User: The target is a bacterial SiaC family regulatory phosphoprotein domain-containing protein.

Target sequence: MESYYLEATPKTPKLDFNPDAETFLISGRSIPENSIEFYKPLLDWLDKYVSNPLDSTIFEIKLEYFNTSSSKCLVEIFRKLEKIHENGSKVSVEWYFDEEDEDMEESGEDFKEIIKIPFNMKEIKED

Starting minibinder: MTPEEVLKEVKKTAREFSAADEKAERENTPETQLRSIKTFLKLVKLKDQYEEALEELAKAASGNQ

In silico complex, binder last:
């Protein structure tokens, strides 16, 4: 399956999706002007990936900030990952947050309460 | 909670989210964005609870011959 890669900008995250490398990563800041437009290509890519996924998928979220419209797109992304689980393949989300970032930690816990696949909180300790 | 009680909370939370989202769009501060995100995720959770309550009701109805 083809990979999907997008470089980060100050307002949009890096998207690094390469099944051959077992990489599924969203990192950076997500405050796009139009979140639906920004995330649509990834959602389309995920629809294809979900139909024939790896035996095990580990999805990493390394966001330092995101807005409300991005949170709506993240829910859609996570709902697609739930279909992998429903179809019998292993899938999990790893939610990274800086040790001192209580807001990102709280947001991850809120997602964890609604997402029906393993959702692992990963604290990033400062050196 | 009954499905009716959950739906009442869904509608209340939808209004809270709408207000928080409008404020976040207008002011666009980390604080207003966080408030909006939290109310949005609460709304998602309540909608899931409502759908689950309807599923349970439908199961009871179909098991009733």
């Amino acid at each position: 399956m083809e990979s999907y890669y997008l470089e980060a900008t100050p307002k949009t995250p890096k998207l690094d999706f390469n099944p051959d490398a077992e990489t599924f990563l969203i990192s950076g800041r997500s405050i796009p002007e139009n979140s639906i437009e920004f995330y649509k290509p990834l959602l389309d890519w995920l629809d294809k990936y979900v139909s024939n996924p790896l035996d095990s998928t580990i999805f990493e979220i390394k966001l330092e900030y995101f807005n409300t419209s991005s949170s709506k797109c993240l829910v859609e992304i996570f709902r697609k990952l739930e279909k992998i689980h429903e179809n019998g393949s292993k899938v999990s989300v790893e939610w990274y947050f800086d040790e001192e970032d209580e807001d990102m930690e709280e947001s991850g816990e809120d997602f964890k309460e609604i997402i029906k696949i393993p959702f692992n909180m990963k604290e990033i300790k400062e050196d | 909670m009954t499905p009716e009680e959950v739906l009442k909370e869904v509608k209340k939370t939808a209004r809270e989210f709408s207000a928080a989202d409008e404020k976040a769009e207008r002011e666009n501060t980390p604080e207003t964005q966080l408030r909006s995100i939290k109310t949005f995720l609460k709304l998602v959770k309540l909608k899931d609870q409502y759908e689950e309550a309807l599923e349970e009701l439908a199961k009871a109805a179909s098991g009733n011959q």

Reply: All structures and binding outcomes here are computed predictions, not measurements.

User: The first trial is Q33L, in the binder's second helix. Could it strengthen predicted binding?

Reply: The starting design, our initial reference, has no reliable pose, so its residues have no known contacts. The change is predicted to reduce binding. Leucine gives up glutamine's hydrogen-bonding amide, but the variant also lacks a clear pose, leaving the cause open.

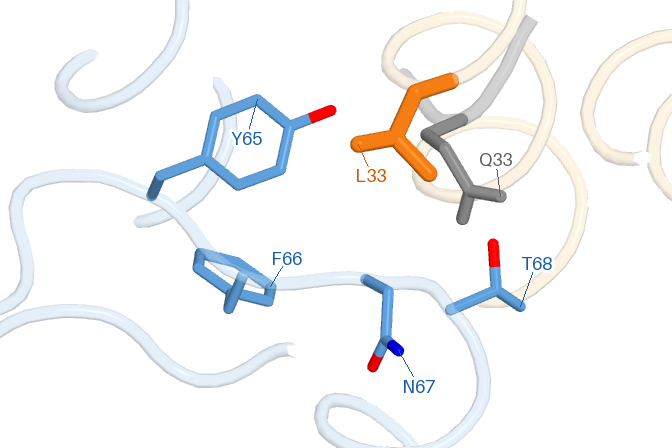
Q33L near target Y65, F66, N67 and T68, with the old side chain gray, the new one orange and target residues blue. These views use one predicted model apiece and draw its polar contacts as dashes; some don't hold up in repeat predictions, and the text doesn't count them.

User: Does S36Q, in the same helix, compromise recognition of the target?

Reply: Yes, predicted recognition suffers. Glutamine is longer than serine and needs more room, though no dependable pose shows whether that matters.

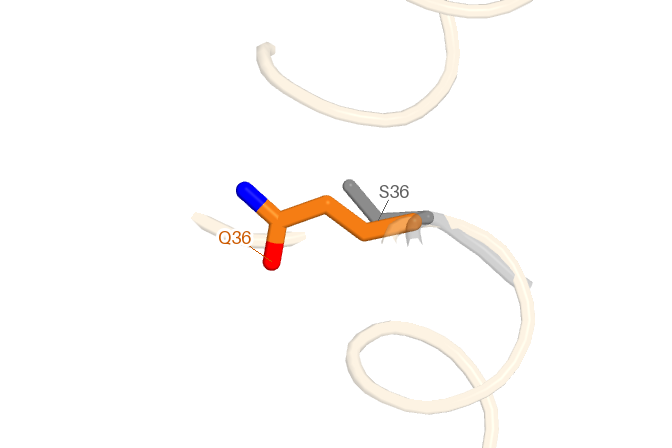
S36Q, with the old binder laid onto the new pose and no target residue close enough to draw.

User: What is the expected outcome of T32S, also in that helix?

Reply: Binding is expected to stay about level. Serine keeps the hydroxyl and drops only a methyl group. The pose remains uncertain, and the reference keeps T32.

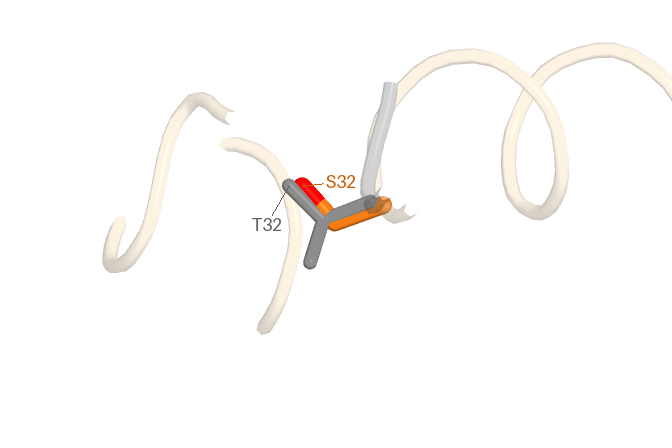
T32S, with no target residue near enough to show.

User: Could V44Y, farther along the helix, boost modelled binding?

Reply: No, it is predicted to weaken it. A large aromatic ring replaces a compact side chain and may be hard to accommodate, but there are no trustworthy contacts to confirm this.

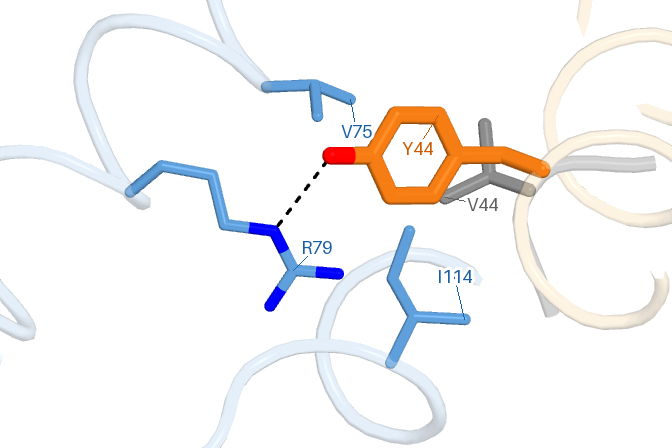
V44Y beside target V75, R79 and I114.

User: Does E52D, later in that helix, impair recognition?

Reply: No, predicted recognition is about the same. The side chain shortens while keeping its negative charge. No clear pose emerges, and E52 stays.

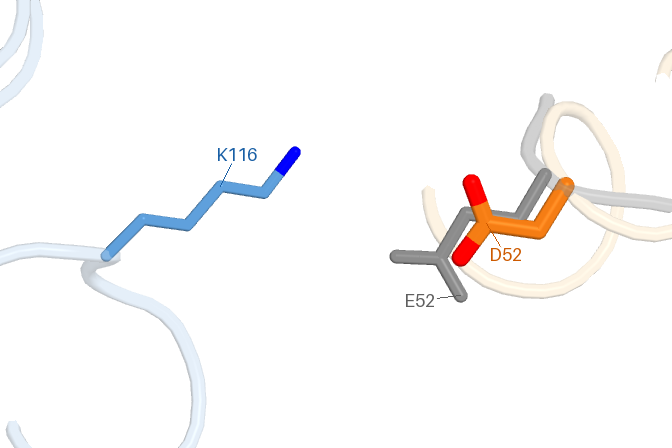
E52D with target K116.

User: What should we expect from I37L, in the second helix?

Reply: The prediction is diminished binding. Both residues are hydrophobic and equal in size, so their different branching may matter, although the binder's placement is still unresolved.

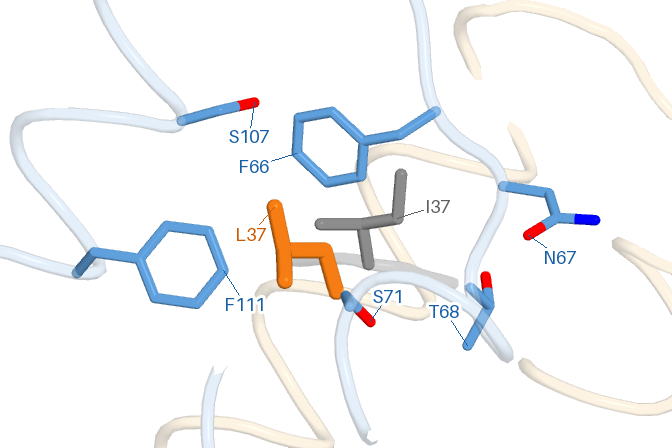
I37L among target F66, N67, T68, S71, S107 and F111.

User: Could D48E, on the same helix, improve predicted binding?

Reply: No, computed binding falls. The acid group gains one carbon of reach, but with neither design reliably placed, contacts cannot explain the loss. The starting design remains the reference.

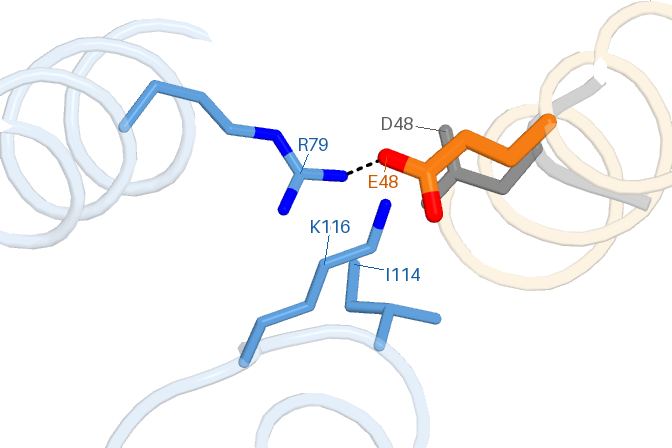
D48E near target R79, I114 and K116.

User: Does F40H, in the middle of that helix, compromise recognition?

Reply: No, recognition is predicted to improve, and a credible pose appears. H40 hydrogen-bonds to target S71 and rests against target K72. Histidine keeps a flat ring while adding polar nitrogens, which probably lets it engage a hydroxyl that phenylalanine cannot pair with in this way. The F40H design becomes the reference.

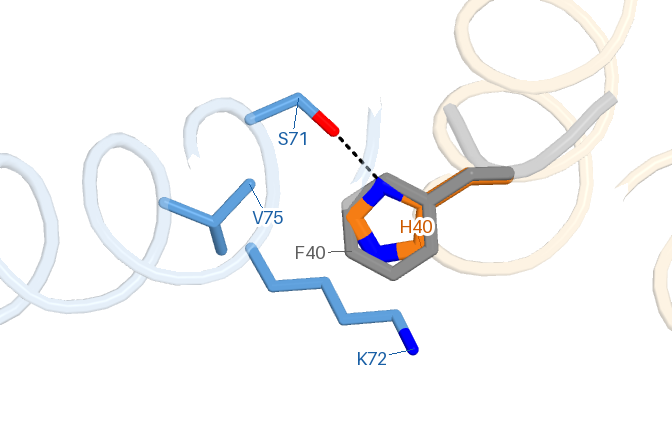
F40H with target S71, K72 and V75.

User: H40 now touches target S71 and K72. What is the expected outcome of H40L?

Reply: Binding is expected to diminish greatly. The pose becomes unreliable again. Leucine has neither a ring nor a hydrogen-bonding group, which suggests that hydrophobic bulk alone is insufficient here.

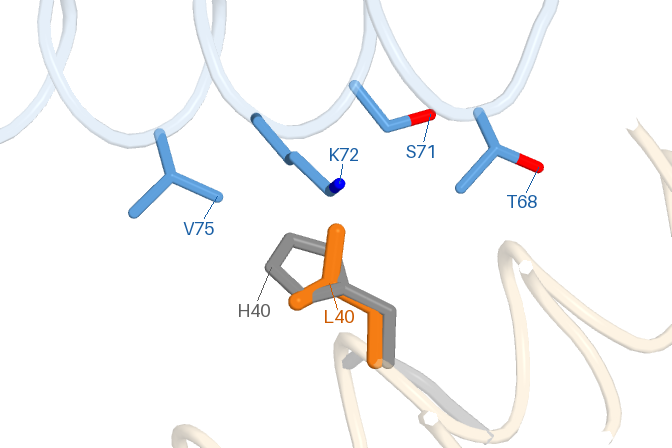
H40L alongside target T68, S71, K72 and V75.

User: Could H40W, replacing the same partner of target S71 and K72, strengthen modelled binding?

Reply: No, it is predicted to reduce binding, and no firm pose remains. Tryptophan can donate a hydrogen bond, but from a much larger ring system. Together with phenylalanine and leucine, this suggests the site needs both histidine's polarity and its compact shape. H40 stays.

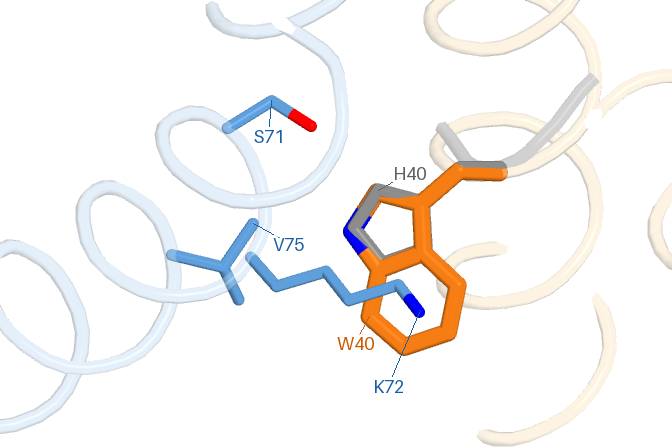
H40W next to target S71, K72 and V75.

User: In the reference, binder V44 leans on target I114. Does V44Q harm recognition?

Reply: Yes, predicted recognition is severely compromised, with no dependable pose. Glutamine brings a polar amide to a hydrophobic partner. Since tyrosine also fared worse in the starting design, a small nonpolar side chain seems to fit best.

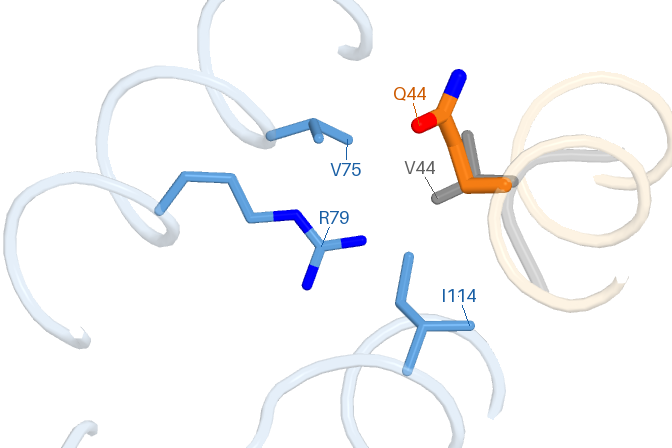
V44Q facing target V75, R79 and I114.

User: Binder I37 nestles against target F66, N67, T68 and S71. What is the likely result of I37M?

Reply: Predicted binding is much weaker, and the pose is no longer clear. Methionine is hydrophobic but unbranched and flexible. Like leucine earlier, it lacks isoleucine's branch next to the backbone, which may be what fills this spot.

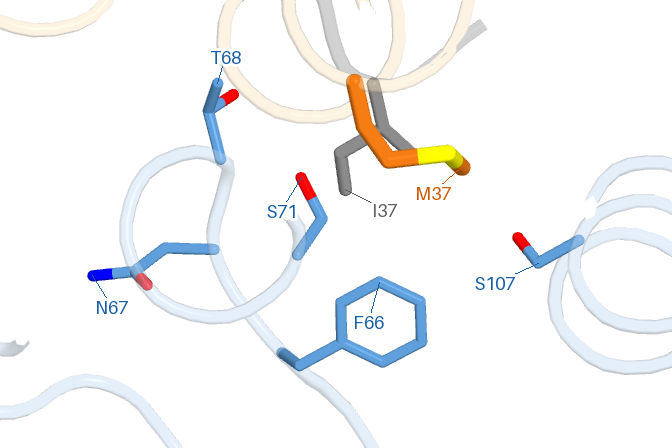
I37M amid target F66, N67, T68, S71 and S107.

User: F17, in the binder's first helix, lies against target T68 and K72. Could F17V boost predicted binding?

Reply: No, it is expected to reduce binding sharply, leaving the placement uncertain. Valine is probably too short to cover the threonine and the lysine's carbon chain as the ring does.

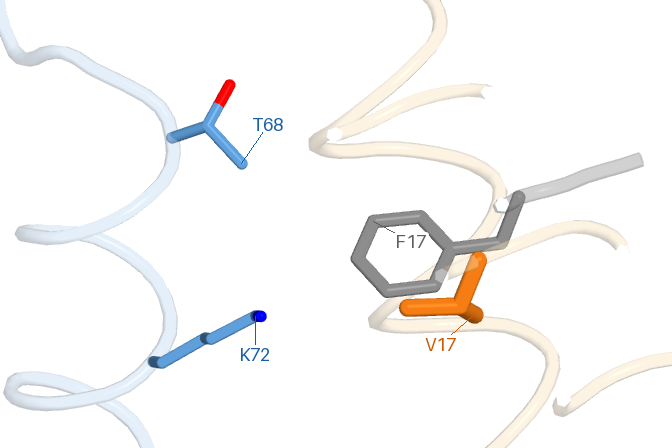
F17V with target T68 and K72.

User: T29, in the binder's loop, only grazes target Y65. Does T29N compromise recognition?

Reply: Yes, recognition is predicted to decline, and the pose loses its definition. So faint a contact does not explain this. An effect on the loop's shape is possible.

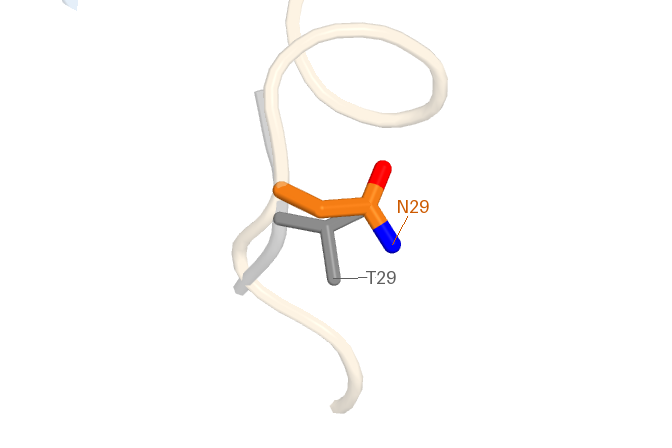
T29N, with no target residue within drawing range.

User: Binder D48 forms a salt bridge with target R79 in the current reference. What is expected of D48E in this background?

Reply: Modelled binding diminishes, as before, and there is no secure pose. The charge is preserved, so the extra length or flexibility may place the acid less favorably for the arginine.

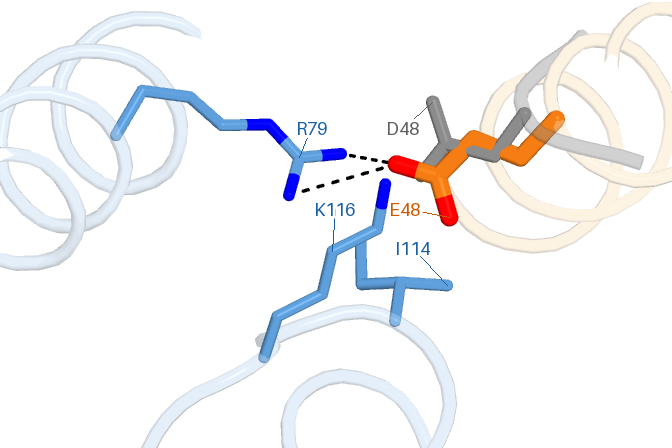
D48E beside target R79, I114 and K116.

User: Binder S36 hydrogen-bonds to target T68 and presses against it. Could S36G strengthen predicted binding?

Reply: Yes, it is predicted to boost binding greatly. G36 itself only brushes T68, but binder Q33 gains a backbone hydrogen bond to that residue, and binder H40 now also packs against target S71 and V75. Removing the side chain probably lets the helix settle closer, outweighing the lost serine bond and glycine's usual cost to helix stability. That fits the poorer prediction for the larger glutamine in the starting design. The design with F40H and S36G becomes the reference.

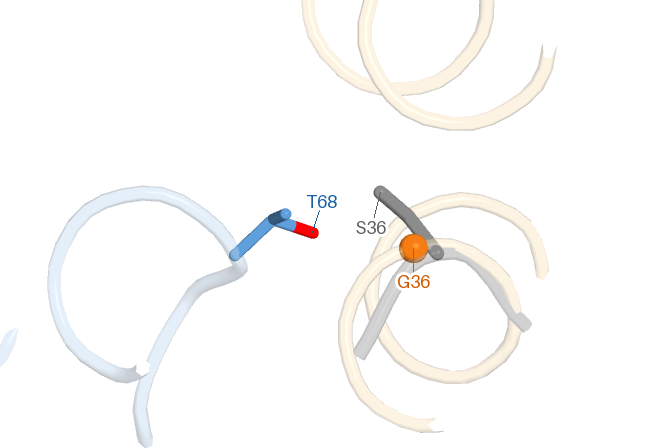
S36G next to target T68.

User: Binder L41 sits against target D110 and F111. Does L41K compromise recognition?

Reply: Yes, predicted recognition drops steeply, and the binder has no reliable placement. Although lysine could in principle pair with D110, it probably sacrifices hydrophobic packing with F111 and puts a charge in a sheltered spot. L41 stays.

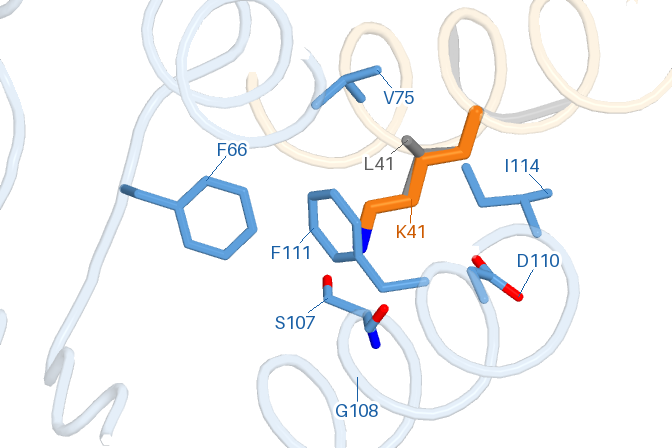
L41K laid onto the earlier design's pose, with target F66, V75, S107, G108, D110, F111 and I114.

User: Which design is best overall?

Reply: The one carrying S36G and F40H. Its predicted binding is far better than the starting design's, and its modelled interface is well defined.

Final sequence: MTPEEVLKEVKKTAREFSAADEKAERENTPETQLRGIKTHLKLVKLKDQYEEALEELAKAASGNQ

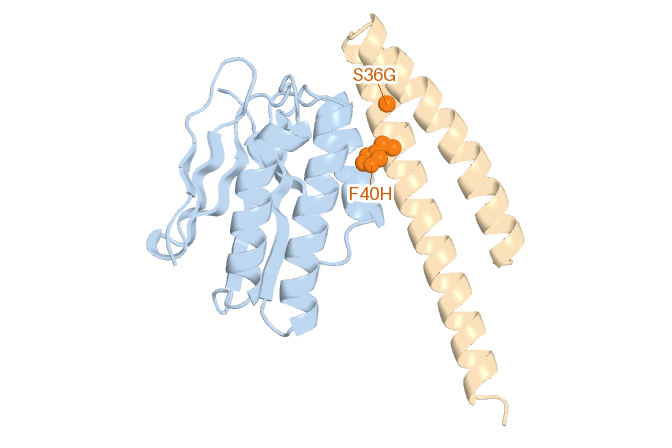
The whole final complex, with the target pale blue, the binder pale orange and side chains that differ from the start as orange spheres.

User: What does this target want from a binder?

Reply: The predictions favor a closely seated helix with precisely shaped side chains. On the binder, that means glycine at 36 to leave room by target T68, and histidine at 40 to hydrogen-bond with target S71 while packing against K72 and V75. Hydrophobic support comes from binder I37 against target residues 66 to 68 and S71, binder L41 against target D110 and F111, and binder V44 against target V75 and I114. From the first helix, F17 covers target T68 and K72.

Around these, binder Q33 hydrogen-bonds to target T68, and the short acid D48 pairs with target R79. The model also shows salt bridges from binder D21, K38 and K45 to target K72, E106 and E113 respectively, and binder L34 touching target D103, though no trial tests those four binder positions.

The predictions argue against bulk at binder position 36, large or purely hydrophobic residues at 40, charge at 41, polar or bulky residues at 44, and a small residue at 17. They also disfavor Q33L, T29N and even the conservative-looking I37L, I37M and D48E, suggesting that shape and reach matter here as well as chemical class.